# Minibinder design against a Xylariales AA1-like protein

How can a helical binder cover exposed aromatic rings and a glycine-rich stretch while satisfying the charged groups beside them? This site on the AA1-like domain-containing protein from Xylariales poses that problem for a 74-residue minibinder. All structures and binding effects described here are computed, not measured.

Target sequence: MRQIRAGCVALCLSLAGQAAVATPTIARRATCTELSTTTPNWVLTEAFSSDWPGGGGGYIAFFARHSPTGILTNCDIEYRLNGTDGSVIDYDPATIIQCTNFDRGTLNTTAQLDLDTLLLNLRGTWSCEGDDATTYEAAGETTLLPVTSGCTVEPTQIGNATTCPMSDGEVEGKLVESS

Starting binder: DKEDLRILSKKQVEIFMLYMLILLNKGDKKKVDELKQQIANVFDERREIFKEPPSFLYNIENLDKKWNKKIDAV

Co-folded model of the target and the binder:
Amino acid sequence: MRQIRAGCVALCLSLAGQAAVATPTIARRATCTELSTTTPNWVLTEAFSSDWPGGGGGYIAFFARHSPTGILTNCDIEYRLNGTDGSVIDYDPATIIQCTNFDRGTLNTTAQLDLDTLLLNLRGTWSCEGDDATTYEAAGETTLLPVTSGCTVEPTQIGNATTCPMSDGEVEGKLVESS
Amino acid sequence: DKEDLRILSKKQVEIFMLYMLILLNKGDKKKVDELKQQIANVFDERREIFKEPPSFLYNIENLDKKWNKKIDAV
């Protein structure tokens, strides 16, 4: 029931403050375990690409917030561009990219990106606070979607840079079975 | 929060651009050393912007460590 008398209890707990501290701690642990088994997702924000064809390189990056742990991670993919036609050179889409957490925690996220399709694969391992004995692993995919109307071009020391934002998104994770 | 992430993204792009400049200037030790110093300055700027604690989102040191490893390999 969404309309449980949580309003009355929540109002008293909010005014008390001290019950809120204990309640969020307990709820927070249960929430991580619950999300780990139901919706182990990454919410993507601030995704973009920046290309310097004349400088021979390009860059795609995004932030991903892991729903079970709340940990924010940053993934970036570097590639080289042909200065004549702007095509990608020597890129291996099977390359596993190690993402960098902004918070302390057990989450480890890796990424693979296909530059032709913009299909992104994320894989993660983590444990919830208070239960280091249980390790979860999930993987999922989504396609990054450039917003070409938002692209900007700026002159730089290595030539013109074209930067295009990408739509916010979400990678729906599925637990990897077996341990 | 969104503004903080946007600023971080711009600094990452600046660092990458400087890293590409290092690659383009391989063999010119003086220029490479100048570019490494410019990257270090961007690290310092990022730390100054985020040194005060109302930001809950990041550990800037993780980003510096990632880039220093790449720069040292050149």

Binder helix 1 lies across target Phe48, Trp52, Tyr59 and Phe63, while helix 3 meets target Phe102, Asp76 and Glu78. All substitutions are in the binder. Each variant is built on and compared with the current lead, initially the starting design.

## Helix 1 and its neighbors on helix 3

L23V shortens a helix 1 leucine that has no persistent target contact. The calculation disfavors it. Val23 grazes target Arg80, and binder Trp67 gains contact with target Tyr59. These contacts do not explain the setback, though valine's lower helix propensity might.

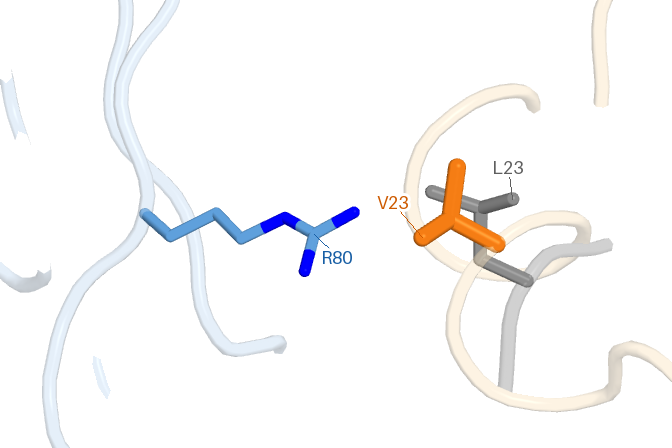
L23V near target Arg80, with the old side chain gray, the new one orange and the target blue. Throughout, dashed lines are the polar contacts of just the one model drawn; the description keeps to bonds found in a majority of the models.

M17L + L63Y alters both helices: Met17 rests against target Trp52, Thr156 and Ile158, and Leu63 against target Asn74 and Phe102. The pair comes out far behind in the prediction, with no reliable binding geometry. Losing methionine's reach or adding tyrosine's bulk could be responsible.

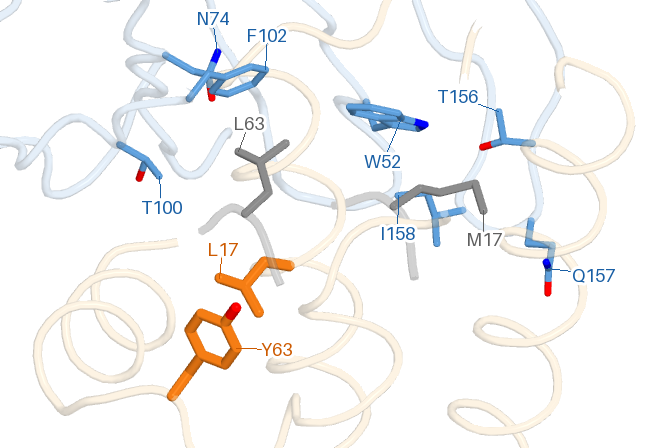
M17L + L63Y overlaid on the lead's pose, with target residues including Trp52, Asn74, Phe102 and Ile158.

V13I + F16L changes the middle of helix 1, where Val13 touches target Phe48 and Trp52, and Phe16 covers target Trp52, Gly58, Tyr59 and Glu78. It is strongly disfavored by the calculation. The binder cannot be placed with confidence, and this variant alone cannot apportion blame.

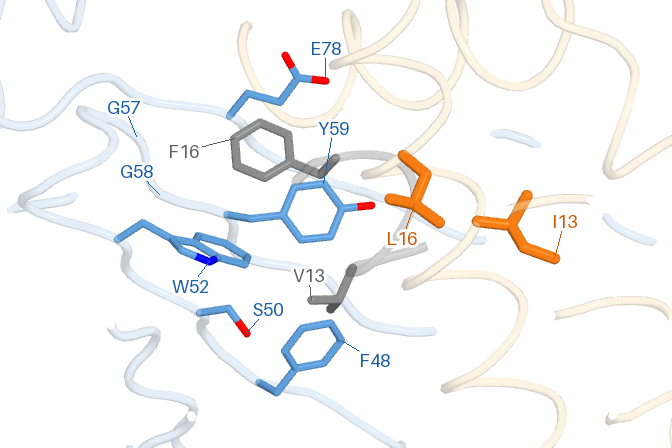
V13I + F16L superimposed on the lead's pose, near target Phe48, Trp52 and Tyr59.

Y19Q + F56W replaces Tyr19, which brushes target Glu78, and helix 3 residue Phe56, which has no stable partner. The prediction puts it about level with the current lead, and it is not kept. Gln19 hydrogen-bonds to target Glu78, and Trp56 meets target Leu72 and Phe102. Target Phe102 also gains contacts with binder Leu57 and Tyr58 but loses its packing with binder Asn59, so gains and losses may cancel.

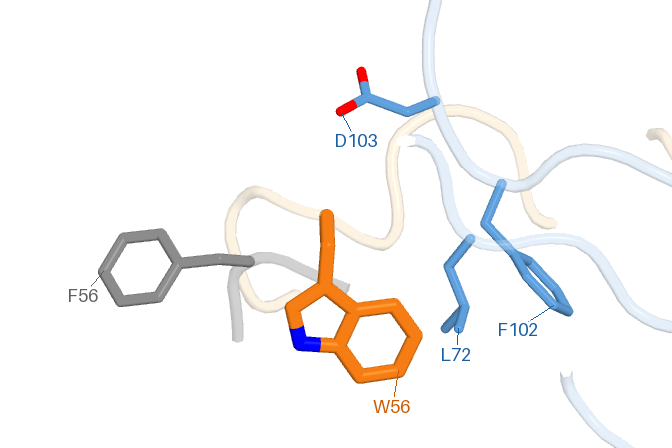
F56W with target Leu72, Phe102 and Asp103.

F16L alone removes the ring lying against target Trp52, Gly58, Tyr59 and Glu78. This variant falls far behind in the prediction and has no dependable pose. A broad, flat ring probably covers the exposed glycine backbone and its aromatic neighbors better than branched leucine can.

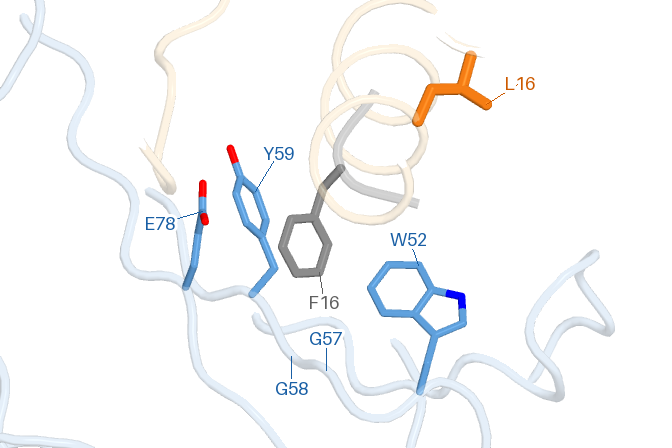
F16L overlaid on the lead's pose, with target Trp52, Gly57, Gly58, Tyr59 and Glu78.

F16L + L63I combines that substitution with an isomer swap at Leu63, beside target Asn74 and Phe102. The calculation heavily disfavors the pair and finds no convincing placement. F16L is sufficient to account for this, so isoleucine's own effect is unknown.

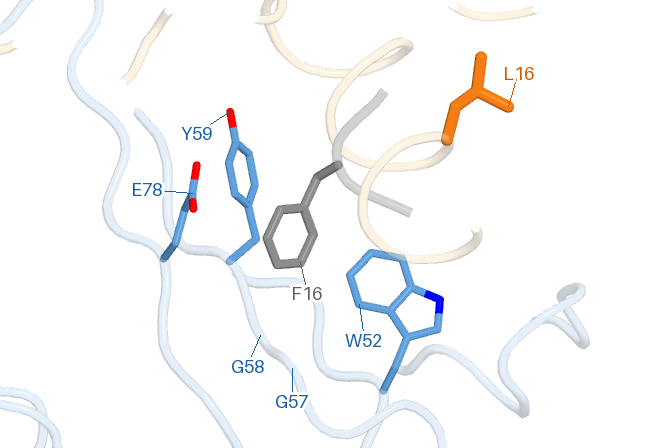
F16L from the double variant, set on the lead's pose near target Trp52, Gly58 and Tyr59.

## The acidic edge

Y19N puts a short amide where Tyr19 lightly touches target Glu78. It comes out behind in the prediction. Asn19 makes no lasting target contact. Reach may matter, since the longer glutamine does meet Glu78, although it was tested only alongside F56W.

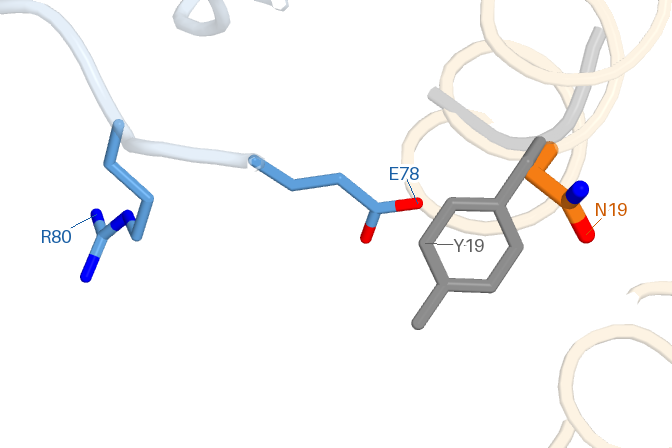
Y19N with target Glu78 and Arg80.

K66N replaces the helix 3 lysine that forms a salt bridge with target Asp76. The calculation disfavors it by a wide margin. Asn66 finds no steady partner, the binder shifts, and its Asn62 loses a hydrogen bond to the backbone of target Asn101. New helix 1 contacts with target Leu72 and Tyr59 apparently cannot compensate for the lost length and charge.

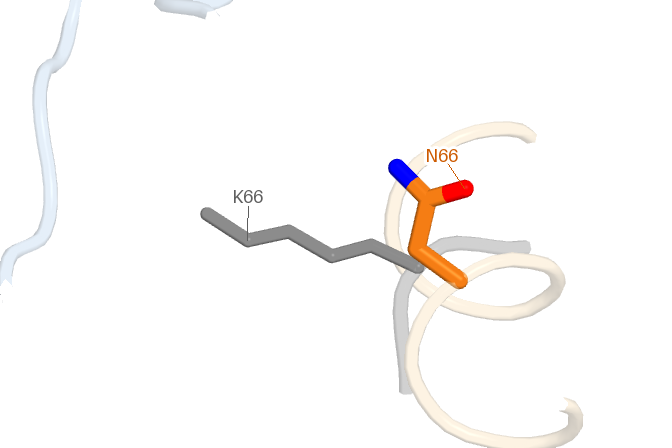
K66N, with the old binder laid onto the new pose and no target residue close enough to draw.

## The aromatic patches

L63F introduces a ring where binder Leu63 meets target Asn74 and Phe102. The prediction leaves it far behind, without a trustworthy pose. Together with the variant containing L63Y, this suggests limited room here.

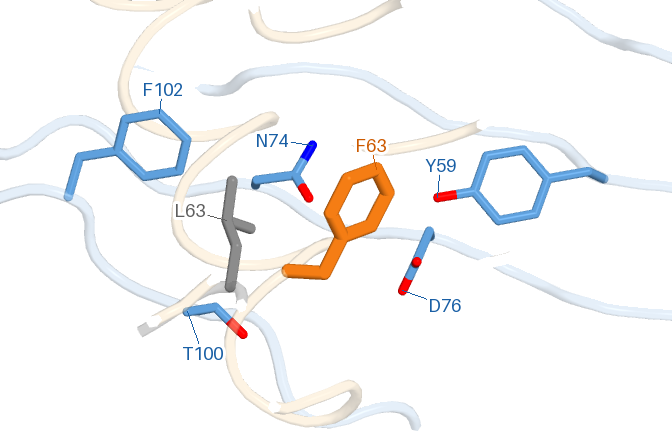
L63F overlaid on the lead's pose, near target Asn74, Thr100 and Phe102.

L8V trims the helix 1 leucine that spans target Phe63 and Phe102. It is sharply disfavored by the calculation, and no well-defined complex emerges. Valine may be too short to bridge those rings.

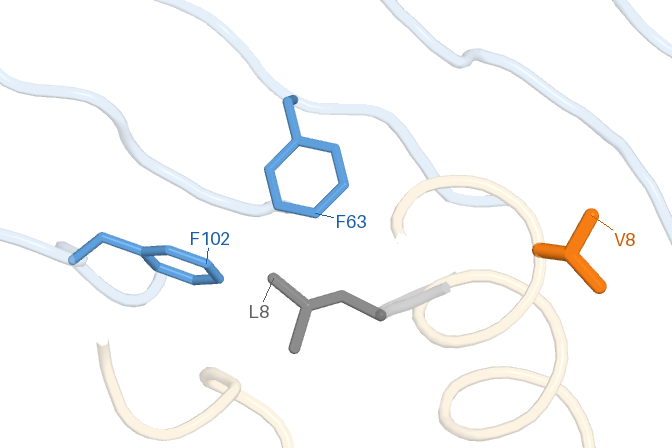
L8V placed on the lead's pose, with target Phe63 and Phe102.

F16Y adds a hydroxyl to the ring covering target Trp52, Gly58, Tyr59 and Glu78. The variant comes out far behind in the prediction, its placement uncertain. Aromatic character alone seems insufficient, perhaps because the hydroxyl lacks room or a polar partner. The starting design remains the current lead.

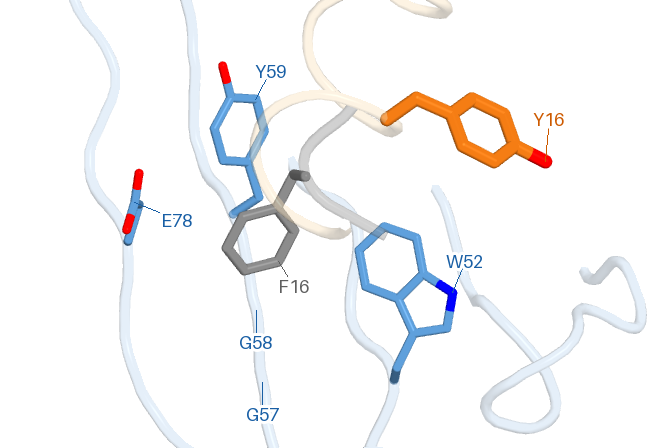
F16Y superimposed on the lead's pose, near target Trp52, Gly58, Tyr59 and Glu78.

## The binder loop and the two contact helices

E52D shortens an acidic loop residue that has no sustained target contact. The calculation strongly favors it, and it becomes the current lead. Asp52 likewise has no steady partner. Elsewhere, binder Leu5 and Phe56 gain packing against target Phe102, and binder Val13 against target Tyr59. Binder Gln12 lets go of that tyrosine, and binder Asn62 loses its hydrogen bond to target Asn101. An altered loop conformation might reseat the helices, but direct contacts do not explain the gain.

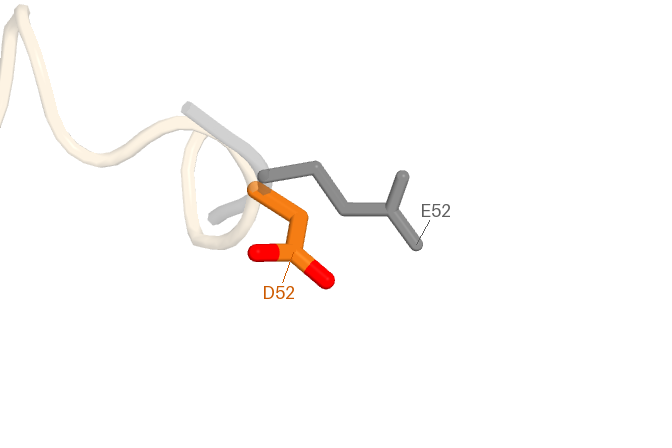
E52D, with no target residue near enough to draw.

L24K, made with Asp52 in place, puts a charge where helix 1 residue Leu24 skims target Gly55 and Ile158. It lands far behind in the prediction. Lys24 holds no target contact, and on helix 3, Tyr58 loses packing with target Asn101 while Asn59 loses hydrogen bonds to target Asn74 and Thr100. Light nonpolar contact may help seat the binder, though the distant losses have no obvious cause.

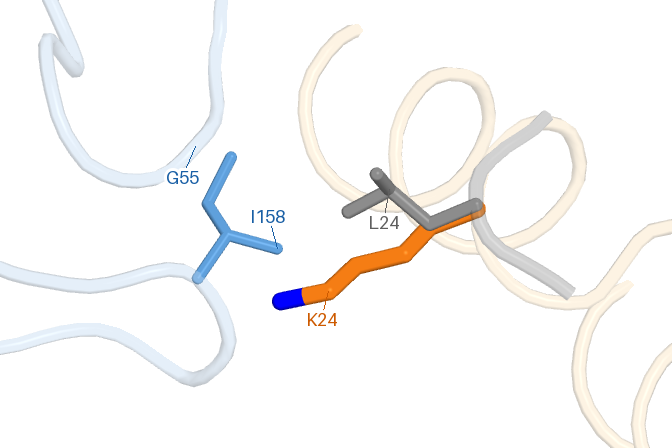
L24K with target Gly55 and Ile158.

V13Y + W67H enlarges Val13, now against target Phe48, Trp52 and Tyr59, and replaces Trp67, which just reaches target Glu78. The calculation strongly disfavors the combination. Tyr13 hydrogen-bonds to target Ser50 and Trp52, and His67 to target Glu78 and Arg80. However, the binder shifts, and its Ser9, Phe16 and Met20 lose packing with target Phe48, Gly58 and Gly57, respectively. The new hydrogen bonds probably cannot repay that loss of fit.

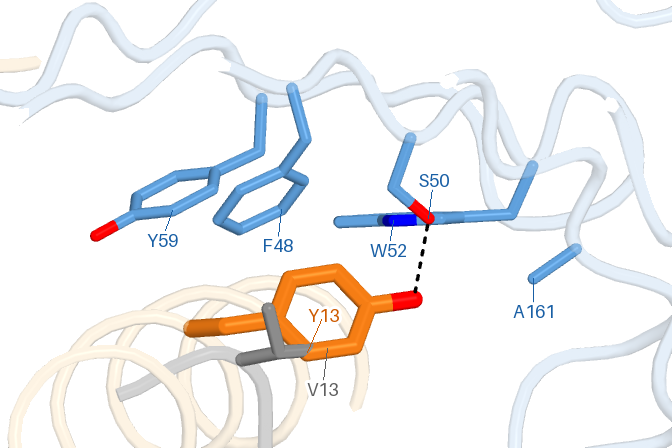
V13Y among target Phe48, Ser50, Trp52 and Tyr59.

P53K + N59V replaces a loop proline without a regular target partner, and a helix 3 asparagine that touches target Phe102 and hydrogen-bonds to target Asn74 and the Thr100 and Asn101 backbone. The variant comes out ahead in the prediction, and both substitutions join E52D in the current lead. Lys53 stays unengaged, while Val59 nestles against target Thr100, Asn101 and Phe102. Binder Gln12 regains target Tyr59, and binder Met20 reaches target Gly56. Nonpolar packing, a freer loop or both could explain the gain.

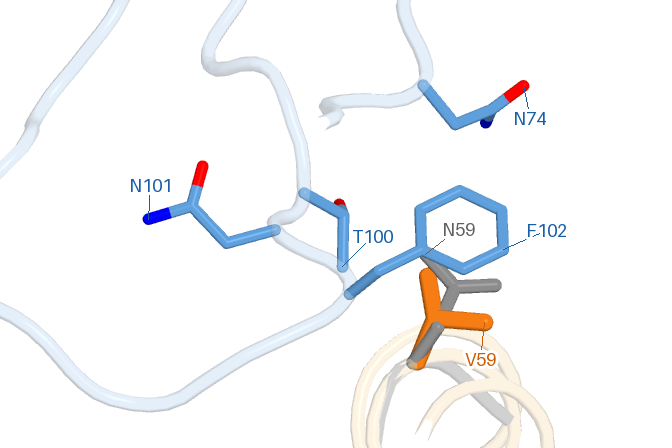
N59V with target Asn74, Thr100, Asn101 and Phe102.

S9T + F16L adds a methyl to Ser9, beside target Phe48, and removes the ring covering target Trp52, Gly57, Gly58, Tyr59 and Glu78. It is heavily disfavored by the calculation and yields no credible pose. This echoes the other F16L variants and says little about threonine itself.

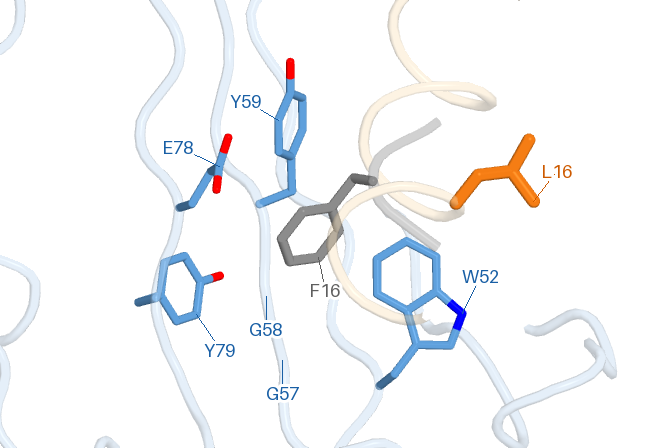
F16L from this variant overlaid on the lead's pose, near target Trp52, Gly58, Tyr59 and Glu78.

## The whole interface

The best design carries E52D + P53K + N59V and comes out far ahead of the start, with a confidently predicted interface.

Final binder: DKEDLRILSKKQVEIFMLYMLILLNKGDKKKVDELKQQIANVFDERREIFKDKPSFLYVIENLDKKWNKKIDAV

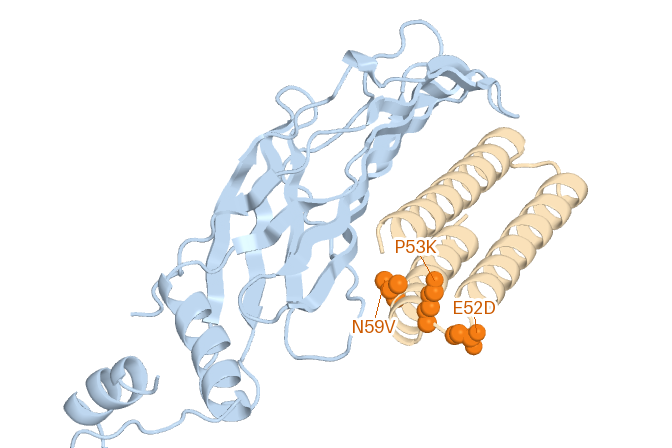
The final complex, with the target pale blue, the binder pale orange and the substituted side chains as orange spheres.

On helix 1, the predictions favor a closely fitted, largely nonpolar face. The clearest preference is phenylalanine at binder position 16, over target Trp52, Gly58 and Tyr59, along with leucine at position 8, spanning target Phe63 and Phe102. Compact Val13 and flexible Met17 are retained, though tested only in pairs. Binder Met20 and Leu21 cover target Ile158, and binder Gln12 hydrogen-bonds to target Tyr59 and Asp76, but none of these three is varied.

On helix 3, the favored design surrounds target Phe102 with Phe56, Tyr58 and Val59, and keeps aliphatic Leu63 and the long Lys66. That lysine now hydrogen-bonds to target Gln98 and Thr100, so its reach may matter as much as its original salt bridge. Binder Arg6 and Lys70 pair with target Glu46 and Glu78. In the binder loop, aspartate is favored at position 52 despite lacking steady target contact.

The predictions argue against leucine or tyrosine at binder position 16, a ring at 63, valine at 8 or 23, asparagine at 19 or 66, and lysine at 24. They also appear to favor preserving the seating of helix 1 over adding hydrogen bonds that disturb it.